User: The target is an HTH merR-type domain-containing protein from the Terrabacteria group.

Target sequence: MNISEASQSSGLSIDTLRYYEKMGAIPNIKRNAHGQRDYTELDLQWIYVAKCMRQAGLSMNSLVEYVKLSQEGDTTINRRVKILKSQLDELIIKQNEIQETIELLTHKINHYDQVLQPKTKE

Starting nanobody, numbered sequentially along the chain: QVQLQESGGGLVQPGGSLRLSCAASGSIFDIIAMGWYRQVPGKERELVATIFDEDMTYFADSARGRFTISRGNAKNTVYLQMNNLKPEDTAVYYCWSTTFLDWLRRTWGQGTQVTVSS

Predicted structure:
Amino acid sequence: MNISEASQSSGLSIDTLRYYEKMGAIPNIKRNAHGQRDYTELDLQWIYVAKCMRQAGLSMNSLVEYVKLSQEGDTTINRRVKILKSQLDELIIKQNEIQETIELLTHKINHYDQVLQPKTKE
Amino acid sequence: QVQLQESGGGLVQPGGSLRLSCAASGSIFDIIAMGWYRQVPGKERELVATIFDEDMTYFADSARGRFTISRGNAKNTVYLQMNNLKPEDTAVYYCWSTTFLDWLRRTWGQGTQVTVSS
């Protein structure tokens, strides 16, 4: 599968796929006889995992670490879970901040609705 | 722990079609990919197709253009539609899955026989 096909299949841009390879978010992609990237099914698995991790908000550095640890095998499972737990904690903090903002805006809108209500005539 | 159950194999004439199904049960939330391998007696298993999500798939050259892979609405069932079957497609077809934390290791089903003969 060439890079255009991998881009279409994964929904990631060609530039993103190159960037992932450059940074180590996926392992290096083997080249065919013409020097073009030749993505295997295993490469697509790495791409899918990277895509999912980025959608979950992992930084590029955390993703690169996760990939490196994954290549070391089962001995790194606890460290990989720790990376995921750290991201979960960060997302929970952001969720709470968003909730506080929603509550603030809700209160302000309700106040303005009361102030802007037409006065009823006696 | 994921358990896989294949169905839909059988005997078909060349040029015919079959639809294989694979139902996953157990800890299915963690599944990231499912697919099909096939094995001819005396040969190693070979990849046929993989599905990651509804828009991301992979096909071996032997399957491309003749086979399609899809996932059911609940994500726990995968279908392999095999068209224009040839005698060389005769094999035991194995469903497999991978999970997020252990995605380099496949869980395998028991297999279903597909026989293409005149």
């Amino acid at each position: 599968m060439n890079i255009s096909e991998a881009s279409q299949s994964s929904g990631l841009s060609i530039d993103t796929l190159r960037y992932y390879e450059k940074m180590g978010a996926i392992p290096n992609i083997k080249r065919n006889a013409h020097g073009q990237r030749d993505y295997t099914e295993l490469d697509l698995q790495w791409i899918y995992v990277a895509k999912c991790m980025r959608q979950a908000g992992l930084s590029m550095n955390s993703l690169v670490e996760y990939v490196k640890l994954s290549q070391e095998g089962d001995t790194t499972i606890n460290r990989r879970v720790k990376i995921l737990k750290s991201q979960l904690d960060e997302l929970i903090i952001k969720q709470n901040e968003i909730q506080e903002t929603i509550e603030l805006l809700t209160h302000k809108i309700n106040h303005y609705d009361q102030v802007l209500q037409p006065k009823t005539k006696e | 722990q994921v358990q896989l159950q294949e169905s839909g194999g059988g005997l078909v004439q060349p040029g015919g079609s079959l639809r294989l199904s694979c139902a996953a049960s157990g800890s299915i939330f963690d599944i990231i990919a499912m697919g099909w391998y096939r094995q001819v007696p005396g040969k190693e298993r070979e990849l046929v197709a993989t599905i990651f999500d509804e828009d991301m798939t992979y096909f071996a050259d032997s399957a491309r253009g003749r086979f399609t892979i899809s996932r059911g609405n609940a994500k726990n069932t995968v279908y392999l539609q095999m068209n224009n079957l040839k005698p060389e497609d005769t094999a035991v077809y194995y469903c497999w899955s991978t999970t997020f934390l252990d995605w380099l290791r496949r869980t395998w089903g028991q297999g279903t026989q597909v026989t293409v003969s005149s």

All structures and binding effects here are a prediction model's presumably reasonable guesses, not measurements.

Does F100→Q in the binder's CDR3 compromise recognition of the target?

Model: Yes, predicted recognition is compromised. F100 rests against target V49, M53 and L84, while glutamine keeps only M53. A polar amide probably suits this hydrophobic patch less well than a phenyl ring, so F100 stays.

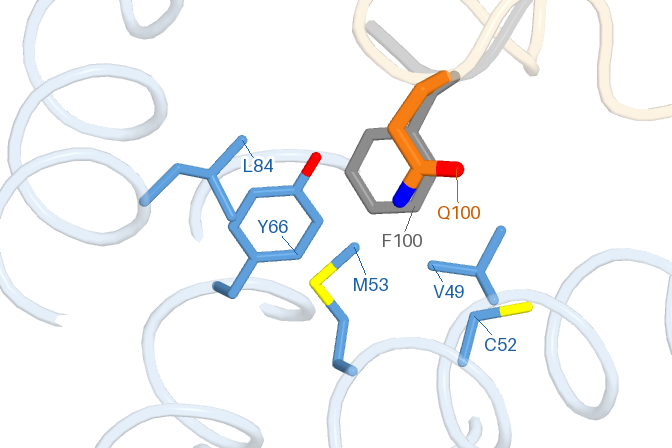
F100→Q near target V49, M53 and L84, with the old side chain gray, the new one orange and target residues blue. In every panel, a dashed line is a polar contact in that particular model; a bond that most other predictions lack is treated as absent in the text.

User: Is binding impaired by F52→D in CDR2?

Model: Yes, predicted binding is severely impaired. F52 lies against L44, Q45 and Y48 on a target helix. The mutant cannot be placed reliably, so its contacts are unknown, but a short, charged side chain is plausibly a poor cover for leucine and tyrosine. F52 stays.

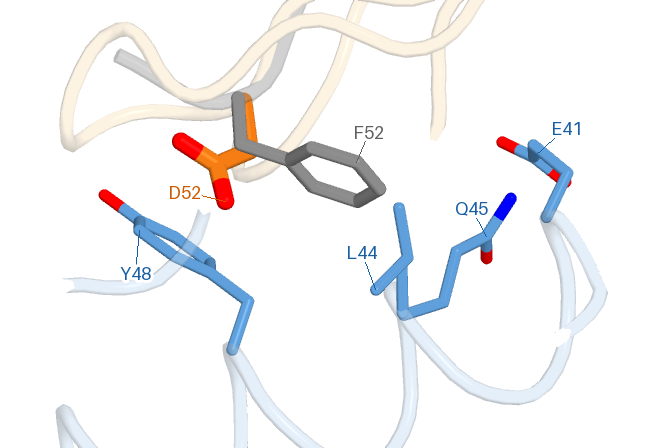
F52→D laid onto the parent's pose, beside target E41, L44, Q45 and Y48.

User: Is the CDR3 mutant R106→G expected to keep, gain or lose binding?

Model: It is likely to keep it. R106 forms a salt bridge with target E41, whereas glycine makes no lasting contact, which suggests the bridge is dispensable. Binder F100 also trades target L84 for C52. The replacement is not carried forward.

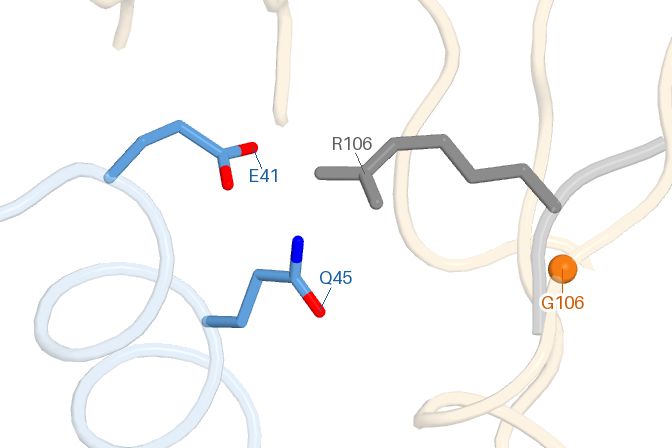
R106→G with target E41 and Q45.

User: Is the CDR2 mutant T50→R predicted to bind more strongly?

Model: No, it is predicted to bind far more weakly. T50 touches target E41 and hydrogen-bonds to it. Arginine might seem a natural partner for glutamate, yet the mutant has no dependable binding geometry. The site may lack room for so long a side chain, and T50 is retained.

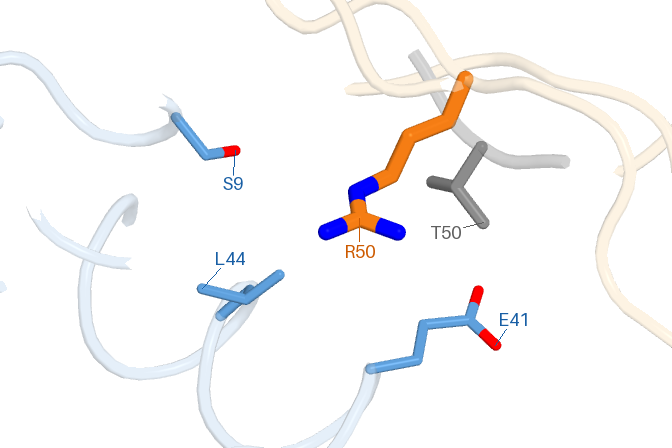
T50→R with target S9, E41 and L44.

User: Does F52→Y compromise recognition?

Model: Yes, modelled recognition suffers. Tyrosine keeps the contacts with target L44, Q45 and Y48, and adds hydrogen bonds to E41 and to the backbone of E41 and Q45. These contacts do not explain the loss, though burying a hydroxyl may cost more than its bonds repay. The parent sequence keeps F52.

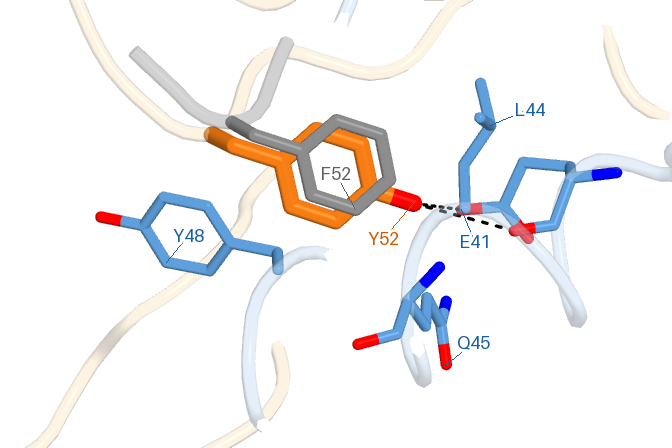
F52→Y with target E41, L44, Q45 and Y48.

User: Is binding impaired by Y58→T in CDR2?

Model: Yes, it is predicted to be impaired. Y58 spans target M1, T40, E41 and L44, while threonine reaches only M1 and L44. Elsewhere, binder D53, W96 and T98 gain contacts, but F100 and L101 lose some. The small side chain probably cannot replace the ring's broad surface, so Y58 stays.

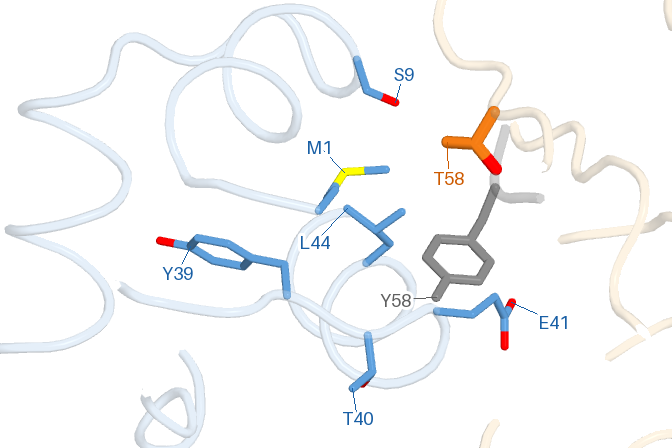
Y58→T with target M1, T40, E41 and L44.

User: Should Y58→H keep, gain or lose binding?

Model: It is expected to lose binding. Histidine holds target E41 and L44 but gives up M1 and T40, and new contacts from binder T98 and W103 do not compensate. A smaller, more polar ring seems insufficient here. The parent sequence is unchanged.

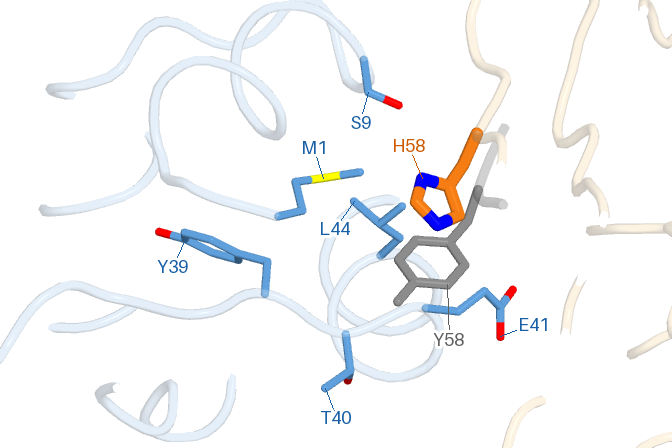
Y58→H with target M1, T40, E41 and L44.

User: Is the F52→P mutant predicted to bind more strongly?

Model: No, its computed binding is much weaker, and its placement on the target is uncertain. Proline removes the aromatic ring that covers target L44, Q45 and Y48, and may also distort CDR2. Phenylalanine remains.

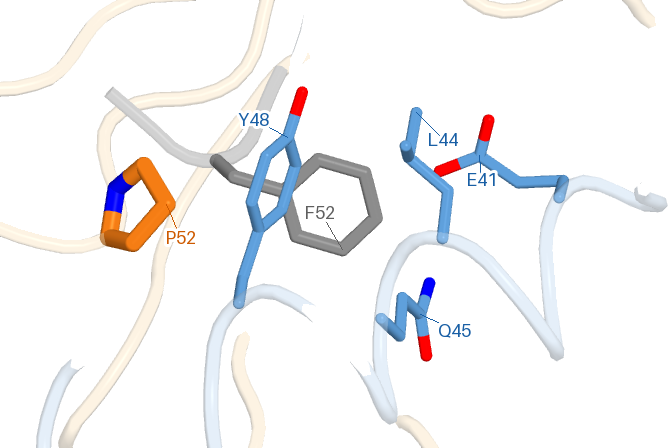
F52→P with target E41, L44, Q45 and Y48.

User: Do I32→L in CDR1 and W103→P in CDR3 together compromise recognition?

Model: No, predicted recognition improves. L32 keeps isoleucine's contact with target Y48 and adds V49. P103 retains target W46 and V49 but lacks tryptophan's packing against Q45. Binder F100 gains target Y48, C52 and a backbone hydrogen bond to Y66 while losing L84, and binder L101 loses target V81.

Proline may reshape CDR3 so that F100 sits better, but neither replacement can be credited alone. Both enter the parent sequence.

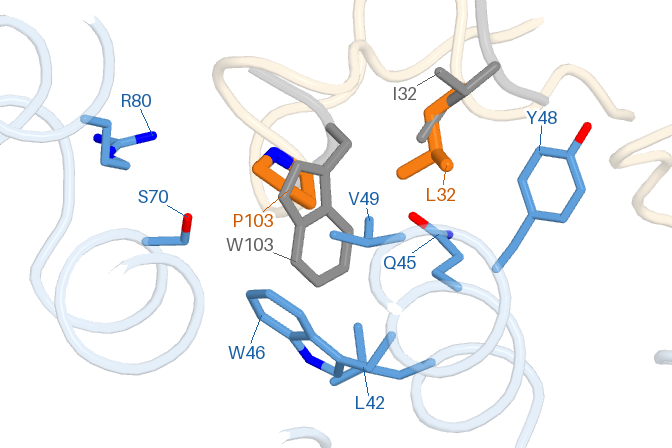
I32→L and W103→P with target Q45, W46, Y48 and V49.

User: Is binding impaired by R106→K?

Model: Not at all; it is predicted to be enhanced. Lysine loses the salt bridge to target E41 and finds no stable partner, so the benefit may be indirect. Binder L32 gains target Q45, F52 gains a backbone hydrogen bond to target Y48, and F100 switches its backbone bond from target Y66 to R80. Binder P103 loses target V49.

Glycine also removes the bridge, without benefit in the earlier parent, so that loss alone is an unlikely explanation. K106 is carried forward.

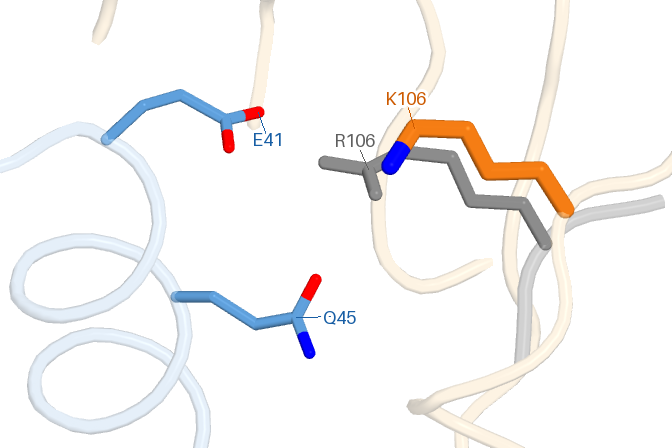
R106→K with target E41 and Q45.

User: Is the mutant with T57→I in CDR2 and F100→Q expected to keep, gain or lose binding?

Model: It is expected to lose a great deal. T57 makes a backbone hydrogen bond to target S9, which isoleucine only grazes. Q100 keeps target M53 and hydrogen-bonds to the V49 backbone, but loses the ring's packing against Y48, V49 and C52, and its backbone bond moves from R80 to Y66.

The result fits the earlier loss with F100→Q alone, although each replacement's share here is unknown. Neither is kept.

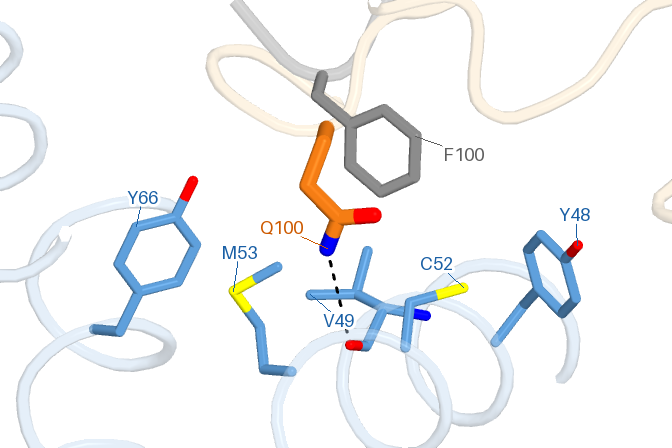
F100→Q with target Y48, V49, C52, M53 and Y66.

User: Is the CDR3 mutant with F100→L and L101→N predicted to bind more strongly?

Model: No, it is predicted to bind far more weakly. L100 still touches target V49 and M53 but no longer Y48 or C52. N101 keeps the backbone hydrogen bond to target R80 but loses leucine's contact with I77. Reduced hydrophobic coverage is a plausible cause, though it cannot be pinned on either position. The parent sequence stands.

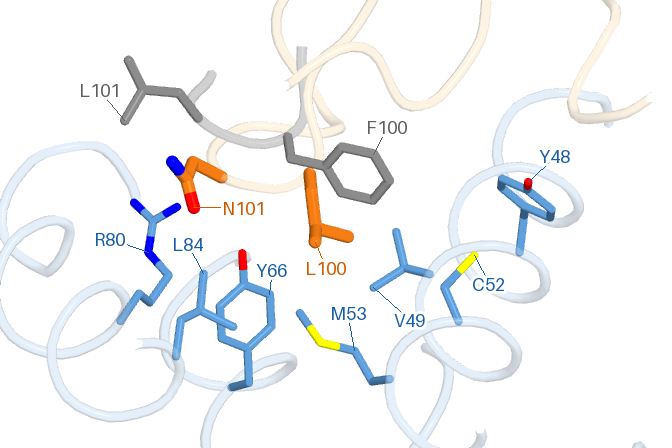
F100→L and L101→N with target Y48, V49, C52, M53 and R80.

User: Do L32→Q in CDR1 and M56→F in CDR2 compromise recognition?

Model: Yes, predicted recognition is compromised. Q32 still meets target Y48 and V49, and exchanges packing against Q45 for a hydrogen bond to its backbone. F56 touches the same target residues as methionine: S9, S10, L44, I47 and Y48. Binder T57 and P103 lose their backbone bonds to target S9 and Q45, respectively. Added polarity at 32 or bulk at 56 could be responsible, and neither replacement is adopted.

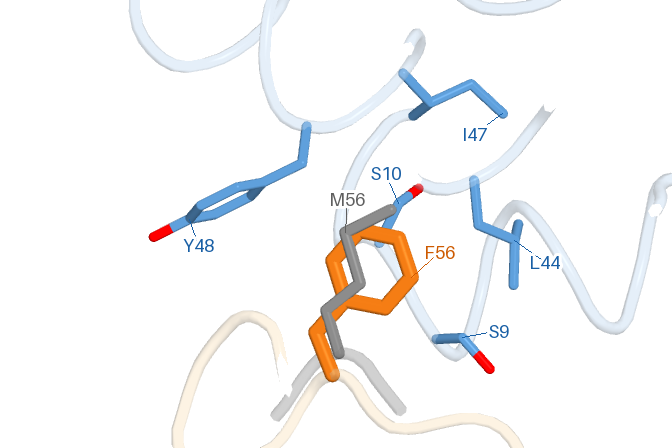
M56→F with target S9, S10, L44, I47 and Y48.

User: Is binding impaired by D55→S in CDR2?

Model: No, it is predicted to be preserved. Aspartate and serine both merely brush target S9, so the charge here probably matters little. The parent sequence keeps D55.

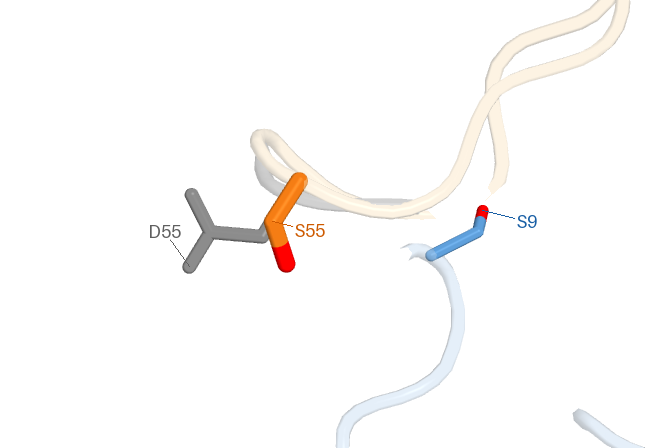
D55→S with target S9.

User: Would L101→Y keep, gain or lose binding?

Model: A large loss is expected. Tyrosine preserves the backbone hydrogen bond to target R80 but loses leucine's packing against I77. Binder F100 also loses target Y48 and its own bond to R80, and M56 loses target I47, while binder T98 and L104 gain contacts. The bulky ring may fit poorly and displace its neighbours. L101 stays.

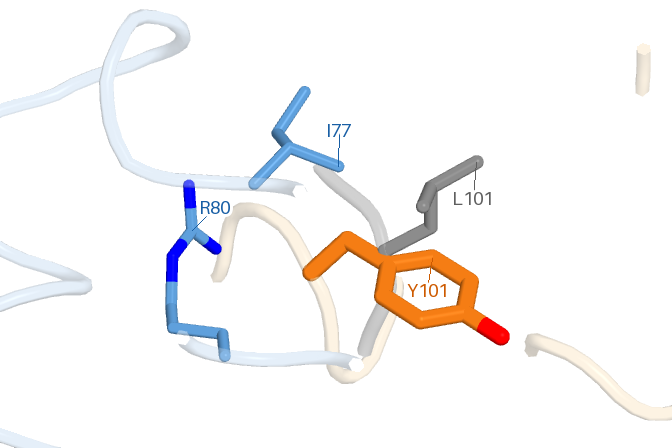
L101→Y with target I77 and R80.

User: Is the CDR3 mutant D102→S predicted to bind more strongly?

Model: Yes, its modelled binding is stronger. D102 holds a negative charge close to target D74, which is also negative. Serine is neutral and hydrogen-bonds to D74, apparently turning a repulsion into an attraction. S102 joins the parent sequence.

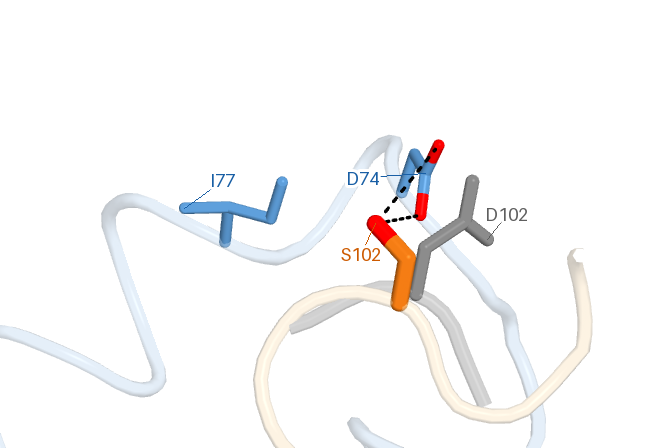
D102→S with target D74 and I77.

User: Does Y58→F compromise recognition?

Model: No, predicted recognition is essentially unaffected. In this parent sequence Y58 lies against target T40, E41 and L44, and phenylalanine keeps these and adds M1. Together with the threonine and histidine mutants, this suggests that the large aromatic ring matters more than the hydroxyl. Y58 is retained.

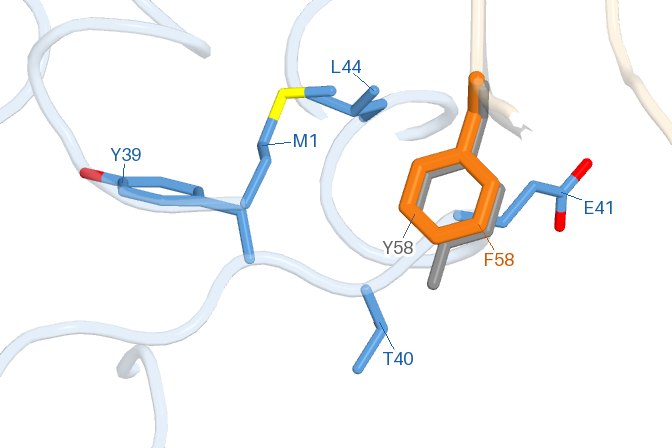
Y58→F with target M1, T40, E41 and L44.

User: Which design is best overall?

Model: The design carrying I32→L, D102→S, W103→P and R106→K is best, and it is predicted to bind far better than the starting nanobody, with a confidently modelled interface.

Final sequence: QVQLQESGGGLVQPGGSLRLSCAASGSIFDILAMGWYRQVPGKERELVATIFDEDMTYFADSARGRFTISRGNAKNTVYLQMNNLKPEDTAVYYCWSTTFLSPLRKTWGQGTQVTVSS

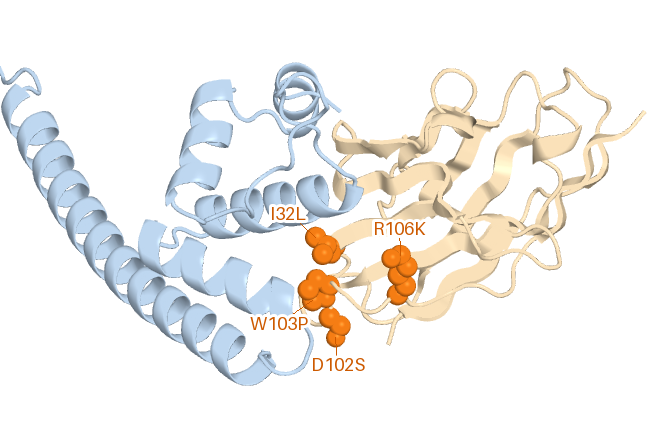
The whole final complex, with the target pale blue, the binder pale orange and side chains that differ from the start as orange spheres.

User: What does this target want from a binder?

Model: The predictions favor closely fitted hydrophobic side chains along the target surface from T40 to M53. On the binder, that means phenylalanine at 52 against target L44, Q45 and Y48, phenylalanine at 100 against target Y48, V49, C52 and M53, and tyrosine or phenylalanine at 58. Binder M56 extends this surface, and L101 reaches target I77. L32 and P103 are favored as a pair.

Near the target's acidic residues, the predictions favor small hydrogen-bonding side chains: binder T50 for target E41, and S102 for target D74, which also forms a salt bridge with binder R105. Lysine is preferred at 106 despite having no steady contact, and 55 accepts either aspartate or serine.

They disfavor a negative charge beside target D74, arginine at binder position 50, tyrosine at 101, glutamine at 100, smaller polar residues at 58, and aspartate, proline or even tyrosine at 52. Extra hydrogen bonds or an opposite charge do not by themselves improve predicted binding, probably because the side chain must also fit its site.